Minibinder designs against a DUF2383 domain-containing protein from Bacillota

The starting design was a 64-residue minibinder with two helices laid against a largely helical face of the target, a DUF2383 domain-containing protein from Bacillota. All structures and binding outcomes described here came from computation, and none was measured.

Target sequence: MNNDTISLLQECSAGANMAMSAIDQVLEGVEDPALRDALTESRRVHDRIGGETRSLLRAQGQEGKAANPVAQSMAWLKTNWKLTVRPGDETVADLIVDGCNMGVKSLTRYQNQYPAASGHARALAGQLIDAEEQLSNELRRYL

Starting design: KKKKKKKKKKKKKEKLAFLAEKMDEQIFSLKQLIKENSDDDDDDDSKDDLEEALEYANSFLSDL

A model of the two together, with the target as the first chain:
Amino acid sequence: MNNDTISLLQECSAGANMAMSAIDQVLEGVEDPALRDALTESRRVHDRIGGETRSLLRAQGQEGKAANPVAQSMAWLKTNWKLTVRPGDETVADLIVDGCNMGVKSLTRYQNQYPAASGHARALAGQLIDAEEQLSNELRRYL
Amino acid sequence: KKKKKKKKKKKKKEKLAFLAEKMDEQIFSLKQLIKENSDDDDDDDSKDDLEEALEYANSFLSDL
């Protein structure tokens, strides 16, 4: 496994962990069951992709990358601030859609940064991008 | 009714003040990391982490 493949998979692992953390932070504040179902299903999808990513890394003696602790702290502060100012499904959707757009941008940047990554690693990154776009699309009606 | 609303407003104000204090701490830490990494370009993991943190910080600040 080349260095680009390892690096891309590590960023996929970190991105999946970040996404699941973001979903977990807002779930308590969700009012509409349909919104809760969309978030819960997306969390399951992120967990599956993250697990596959970690499995590939472990096969090469590598570990999955945890979410960036500084970015996670900033996201936590933003989430708590906005939900304190205006709780409700609109604020949840605002936070998650913003995070999805940032995730798509970040994962796309990593794909370009690691052009020698294997087809499987690039496919997993693509699956994460698709999951972020699908979640964003599903949540737009709550904005 | 006015007592309950006033107490709820006070708790919200206190929570926002706490979050603002924590935000200032994180922004200060981020500024130190930016200063350090502008002098050292060879640490790819540190650079990626810093850029990601900047995106979250900029996103939050733009909403204030």

The binder's first helix followed the target from Val85 and Thr84, past Trp81 and Leu77, to Val70. Its second helix set Tyr56 and Phe60 against the same hydrophobic stretch, while its acidic residues formed salt bridges with the target's Lys65, Lys78, Lys82, Lys105 and Arg109. Each round altered the best design so far, called the template, and was judged against it.

Round 1. Leu16→Tyr and Phe60→Trp enlarged two binder residues flanking the target's Trp81. Leu16, in the first helix, had also touched the target's Thr84 and Val85, and Phe60, in the second, its Leu77 and Lys78. The pair was computed to be unfavorable and was dropped. No reliable binding arrangement emerged. Crowding around the target's Trp81 was a plausible cause, but either change could have been responsible.

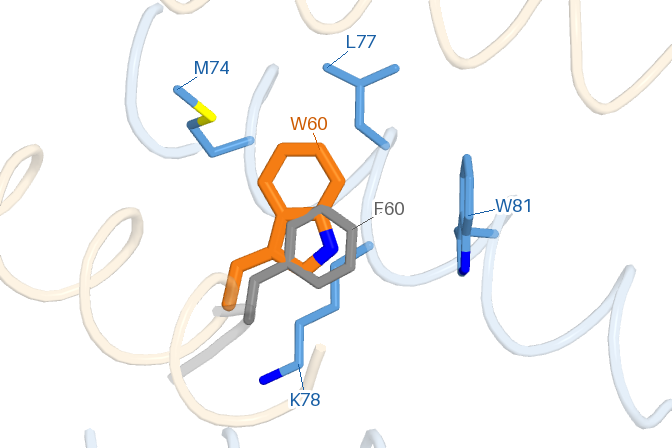
Binder Phe60→Trp beside target Met74, Leu77, Lys78 and Trp81, with the old side chain in gray, the new one in orange and target residues in blue. Each close-up shows one of several predicted models, with close polar atoms joined by dashes; the text counts only contacts that most of the models share.

Round 2. Glu51→Arg reversed the charge of a second-helix residue that had made no consistent contact with the target. By the model, this design was more likely to bind, and it became the template. Arg51 lay against the target's Arg109, and the binder's Ala57 reached the target's Met74. Arginines can stack their flat ends despite sharing a charge, which may have helped here. The contacts explained the gain only partly, since others were lost, including the salt bridge from binder Glu55 to target Lys105.

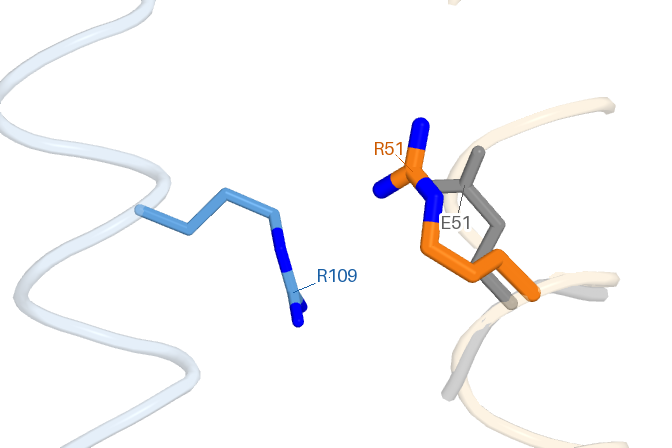
Binder Glu51→Arg beside target Arg109.

Round 3. Leu16→Phe and Glu52→Tyr put an aromatic ring on each binder helix. Leu16 had rested against the target's Trp81, Thr84 and Val85, and Glu52 against its Ala71. The result was computed to be strongly unfavorable, so the template stood. The model could not place this binder with confidence. As in round 1, a ring at position 16 may have been too bulky, although the accompanying change again prevented a firm conclusion.

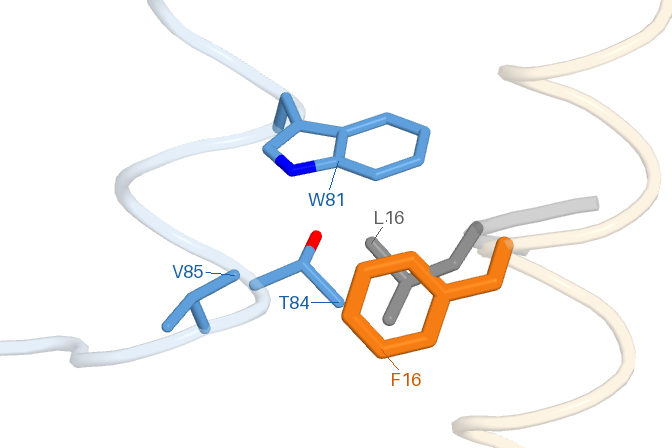
Binder Leu16→Phe beside target Trp81, Thr84 and Val85.

Round 4. Leu64→Ala shortened the binder's last residue, which lay just beyond the second helix and touched the target's Trp81. The model rated this design less likely to bind, and leucine stayed. Alanine made no lasting contact, and the binder also lost Asp49's salt bridge to target Lys65 and its contacts from Ala57 and Ser59. Leucine's reach onto the tryptophan probably helped seat the whole helix.

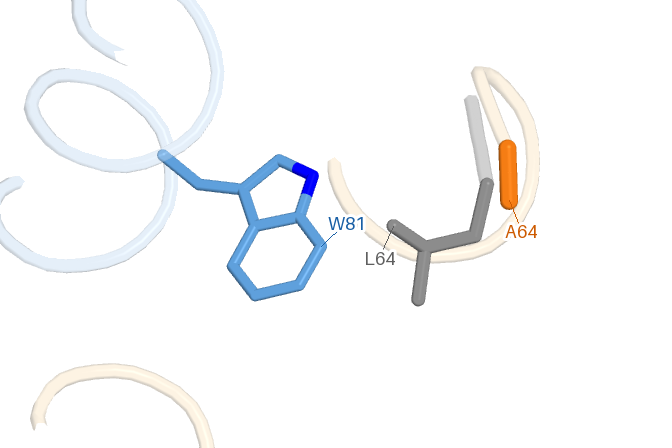
Binder Leu64→Ala beside target Trp81.

Round 5. Tyr56→Phe removed the hydroxyl from a second-helix ring nestled among the target's Met18, Ala71, Ala75 and Met102. This change was computed to be unfavorable and was not kept. Phenylalanine touched the same residues, but binder Ala57 left the target's Met74 and binder Glu52 came near the target's like-charged Glu11. The hydroxyl may have influenced how the helix sat, though no hydrogen bond was identified to account for its value.

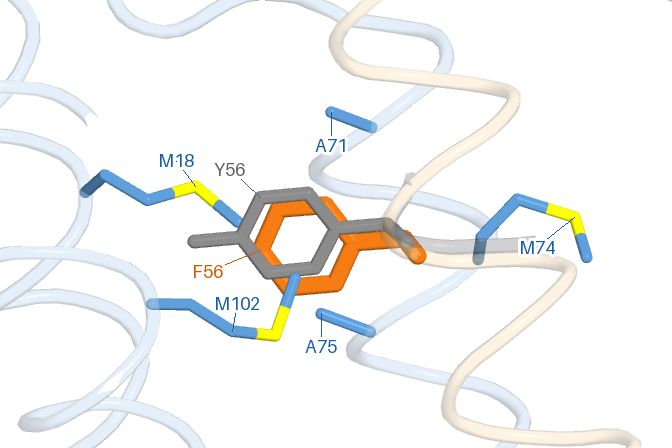
Binder Tyr56→Phe among target Met18, Ala71, Met74, Ala75 and Met102.

Round 6. Lys12→Tyr replaced a first-helix lysine that had touched the target's Thr84 and Val85 and hydrogen-bonded to the backbone of the latter. Binding became less likely, by the model, and the template was unchanged. Tyrosine reached only Thr84, and the binder's Leu16 also lost contact with target Val85. A new hydrogen bond from binder Lys15 to target Thr84 apparently did not compensate. Lysine's flexible chain and terminal amine seemed better suited to reaching that backbone.

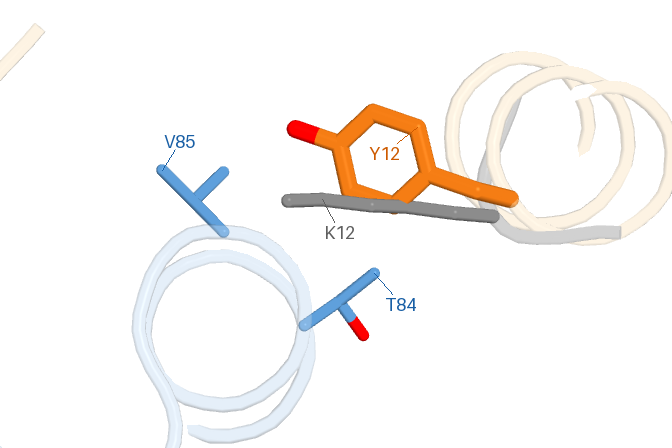
Binder Lys12→Tyr beside target Thr84 and Val85.

Round 7. Asp49→Tyr and Ala57→Tyr added two rings to the binder's second helix. Asp49 had formed a salt bridge with the target's Lys65 and a backbone hydrogen bond with its Asn68, while Ala57 had touched its Met74. Together the changes were computed to be unfavorable, and both were discarded. Tyr49 kept the backbone bond and spread over the target's Asn68, Pro69 and Val70, and Tyr57 still met Met74. However, the salt bridge was gone, and binder Phe60 lost target Leu77. The added bulk may have disturbed better packing elsewhere.

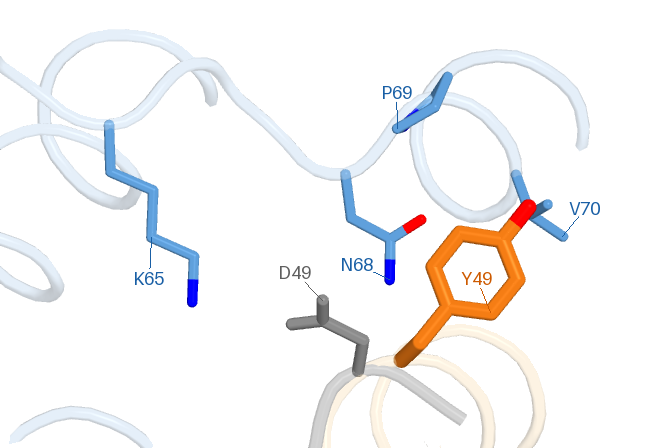
Binder Asp49→Tyr beside target Lys65, Asn68, Pro69 and Val70.

Round 8. Leu16→Met was combined with Tyr56→Phe. The binder's leucine had contacted target Trp81, Thr84 and Val85, and its tyrosine had contacted target Met18, Ala71, Ala75 and Met102. By the model, the design was less likely to bind, and it was set aside. Both replacements kept those partners, although binder Ser59 lost target Met102. Because Tyr56→Phe had been unfavorable alone, the result said little about methionine, beyond showing that the model could accommodate this flexible chain at position 16.

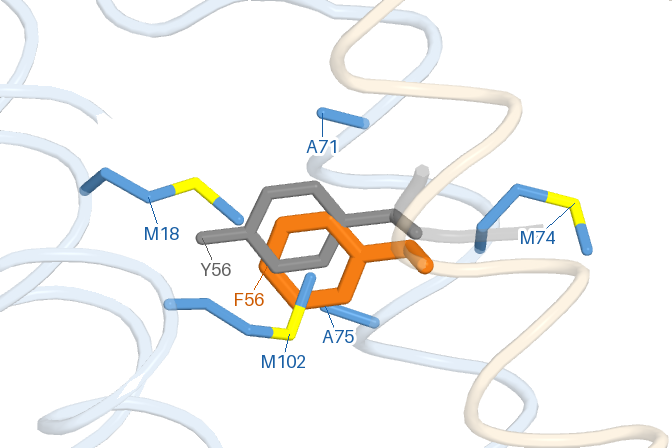
Binder Tyr56→Phe with target Met18, Ala71, Met74, Ala75 and Met102.

Round 9. Asp44→Pro and Ser59→Asp both fell in the binder's second helix. Asp44 had no regular partner on the target, whereas Ser59 had hydrogen-bonded to the target's Lys78 and touched its Met102. This pair was computed to be favorable, and both changes entered the template. Asp59 formed a salt bridge with Lys78 and kept the Met102 contact, despite lying near the target's Asp98. The charge pairing was an attractive explanation. Pro44 made no lasting contact, but it might have steadied the start of the helix, so neither change could take sole credit.

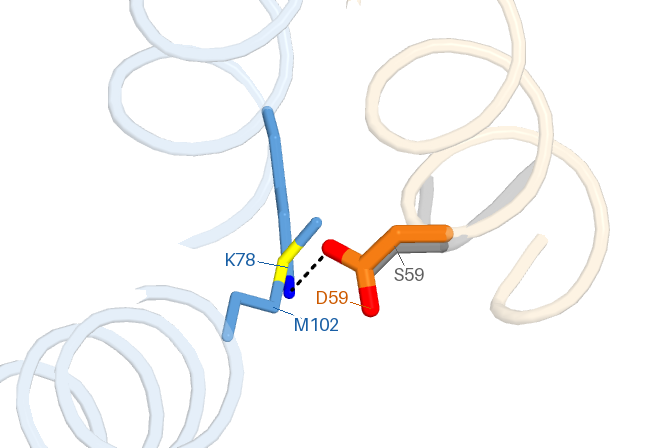
Binder Ser59→Asp beside target Lys78 and Met102.

Round 10. Glu52→Val replaced a second-helix glutamate that had touched the target's Ala71 with a small hydrophobic residue. The model found this design more likely to bind, making it the new template. Valine settled against the target's Asn68, and the binder's Asp48 and Arg51 each gained a hydrogen bond to the target's Tyr110. A compact, neutral side chain may have let this part of the helix fit more closely. It also removed a negative charge that had approached the target's Glu11 in rounds 5 and 7.

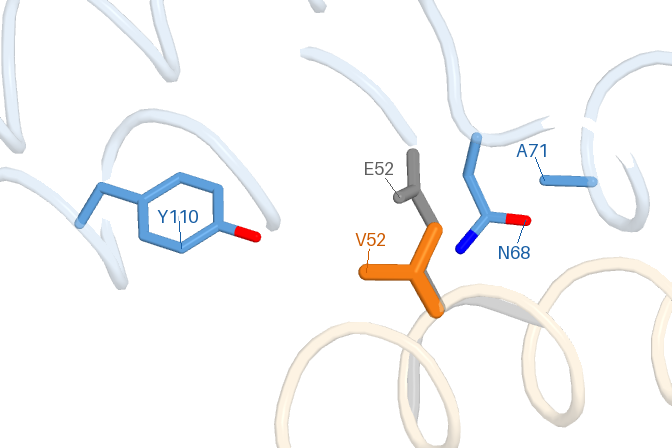
Binder Glu52→Val beside target Asn68, Ala71 and Tyr110.

Round 11. Gln26→Leu altered the binder's first helix and Asp48→Asn its second. Gln26 had lain along the target's Ser73, Met74 and Leu77, while Asp48 had hydrogen-bonded to the target's Tyr110 close to its Glu11. The combination was computed to be unfavorable and went no further. Leu26 kept the same neighbors. Asn48 still touched Tyr110 but hydrogen-bonded to the target's Gln113 and Tyr114 instead, and binder Arg51 lost its own bond to Tyr110. Binder Asp45 and Asp49 also came near target Glu11. This rearrangement may have been costly, though an effect of Leu26 could not be excluded.

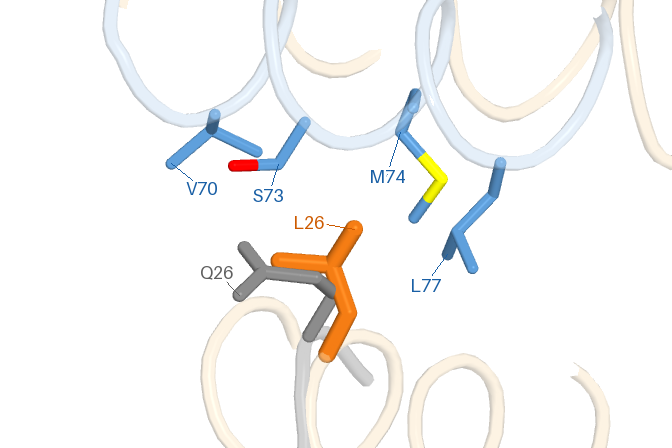
Binder Gln26→Leu beside target Val70, Ser73, Met74 and Leu77.

Round 12. Glu55→His changed a second-helix residue that had rested against the target's Met102. The design came out less likely to bind, by the model, so glutamate was retained. Histidine kept that contact and hydrogen-bonded to the target's Asp98, and the first helix gained contacts with target Met74 and Leu77. Meanwhile, binder Asp49 lost its backbone bond to target Asn68, and binder Arg51 came away from target Arg109. The new interactions appeared to shift the binder at the expense of more useful ones.

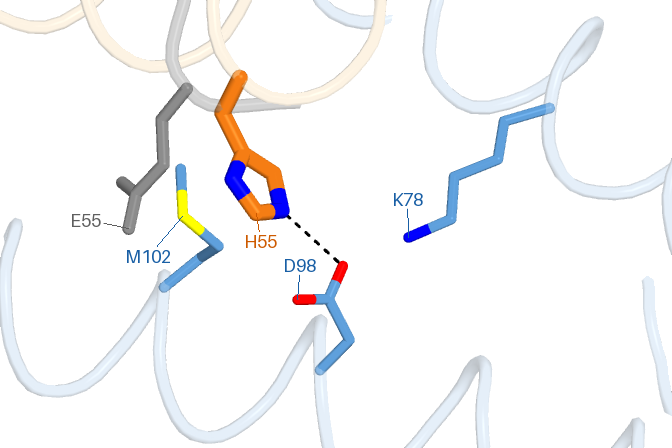
Binder Glu55→His beside target Lys78, Asp98 and Met102, with the old binder superimposed on the new pose.

Round 13. Lys15→Glu reversed a first-helix charge next to the target's Thr84, and Phe60→Met replaced the second-helix ring touching the target's Leu77, Lys78 and Trp81. The model computed the pair to be unfavorable, and neither was adopted. Glu15 still touched Thr84. Met60 kept Leu77 and Lys78 but met the target's Met74 in place of Trp81. Losing the aromatic contact with that tryptophan was a likely cost, although the charge reversal was not tested separately.

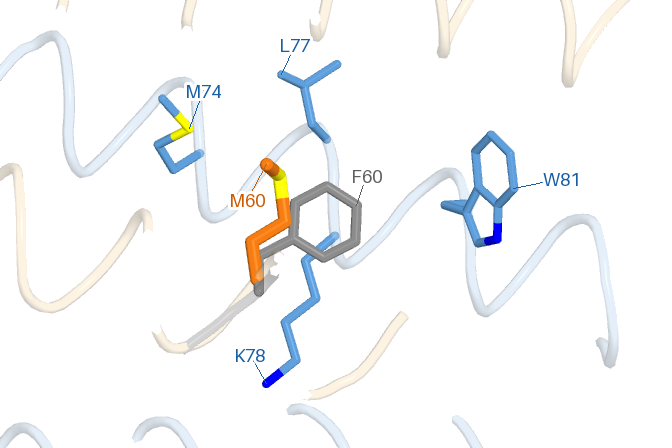
Binder Phe60→Met beside target Met74, Leu77, Lys78 and Trp81.

Round 14. Leu16→Trp and Phe60→Gln revisited the binder residues on either side of the target's Trp81. Leu16 had also contacted target Thr84 and Val85, and Phe60 target Leu77 and Lys78. By the model, this design was far less likely to bind, and the template remained. No dependable complex was predicted. A bulky ring in leucine's place, a polar amide on a hydrophobic patch, or both could have spoiled the fit.

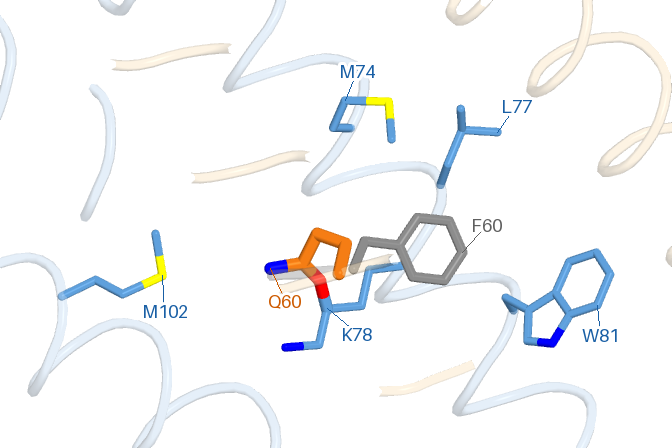
Binder Phe60→Gln beside target Met74, Leu77, Lys78, Trp81 and Met102.

Round 15. Leu61→Lys and Leu64→Val changed the binder's C-terminal end, where Leu61 had touched the target's Met74 and Leu64 its Trp81. The outcome was computed to be strongly unfavorable, and both leucines were kept. Neither replacement held a contact with the target. Valine, like alanine in round 4, was probably too short to reach the tryptophan, and a charged lysine would have been a poor partner for methionine.

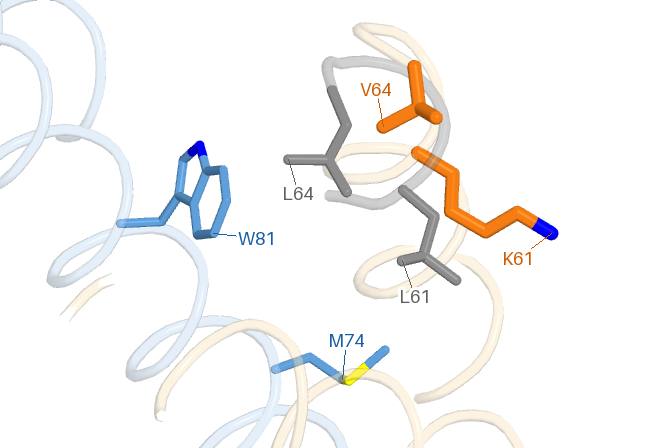
Binder Leu64→Val and Leu61→Lys beside target Met74 and Trp81.

Round 16. Leu33→Glu introduced a charge late in the binder's first helix, where leucine had only grazed the target's Val70. The model judged binding less likely, and the change was rejected. Glutamate found no stable partner, and binder Arg51 lost its hydrogen bond to target Tyr110. So slight an original contact hardly explained the result. Leucine may also have supported the packing between the binder's own helices.

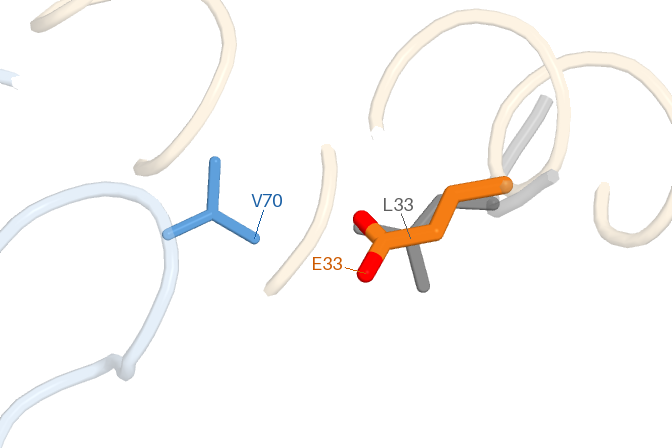
Binder Leu33→Glu beside target Val70.

Round 17. Met23→Phe and Ser29→Lys both lay in the binder's first helix. Met23 had touched the target's Leu77 and Trp81, and Ser29 had just brushed its Val70. These changes were computed to be favorable and were carried forward together. Phe23 contacted Leu77 and the target's Met74, giving up Trp81. Binder Ile27 also reached Met74, while binder Gln26 lost Leu77. Lys29 remained marginal to the interface. Fuller hydrophobic cover of the target's Met74 was a plausible reason, though lysine's greater helix-forming tendency could also have contributed.

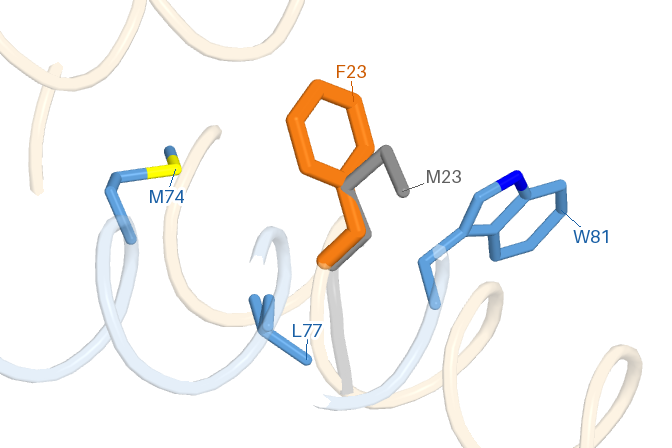
Binder Met23→Phe beside target Met74, Leu77 and Trp81.

The design from round 17 was the best overall, carrying Met23→Phe, Ser29→Lys, Asp44→Pro, Glu51→Arg, Glu52→Val and Ser59→Asp. By the model, it was far more likely to bind than the starting design, and its interface was predicted with confidence.

Final design: KKKKKKKKKKKKKEKLAFLAEKFDEQIFKLKQLIKENSDDDDDPDSKDDLRVALEYANDFLSDL

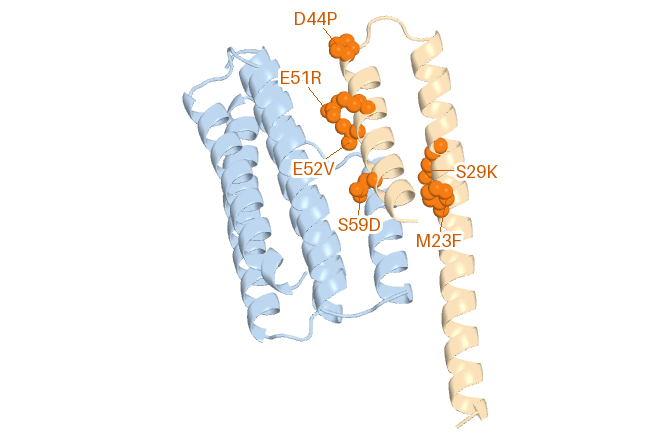
The whole final complex, with the target in pale blue, the binder in pale orange and side chains that differ from the start as orange spheres.

The predictions favored close hydrophobic cover of the target's Met74, Leu77 and Trp81. Binder Leu16, Leu19, Phe60 and Leu64 surrounded the tryptophan, while Phe23, Ile27 and Ala57 covered the methionine. Tyrosine was preferred to phenylalanine at binder position 56, against target Met18, Ala71, Ala75 and Met102. Toward the edges, the favored binder had Lys12 reaching the backbone of target Val85, a compact Val52 against target Asn68, and Asp48 and Arg51 hydrogen-bonding to target Tyr110. Aspartates at binder positions 59 and 63 paired with the target's Lys78 and Lys82.

The predictions argued against shortening binder Leu64 and against the changes Lys12→Tyr, Leu33→Glu and Glu55→His. Designs with an aromatic residue at position 16, or a substitute for Phe60, also fared poorly, although those changes were only tested in pairs. Like charges near each other did not rule out a favorable prediction, and extra contacts did not ensure one when existing interactions were lost.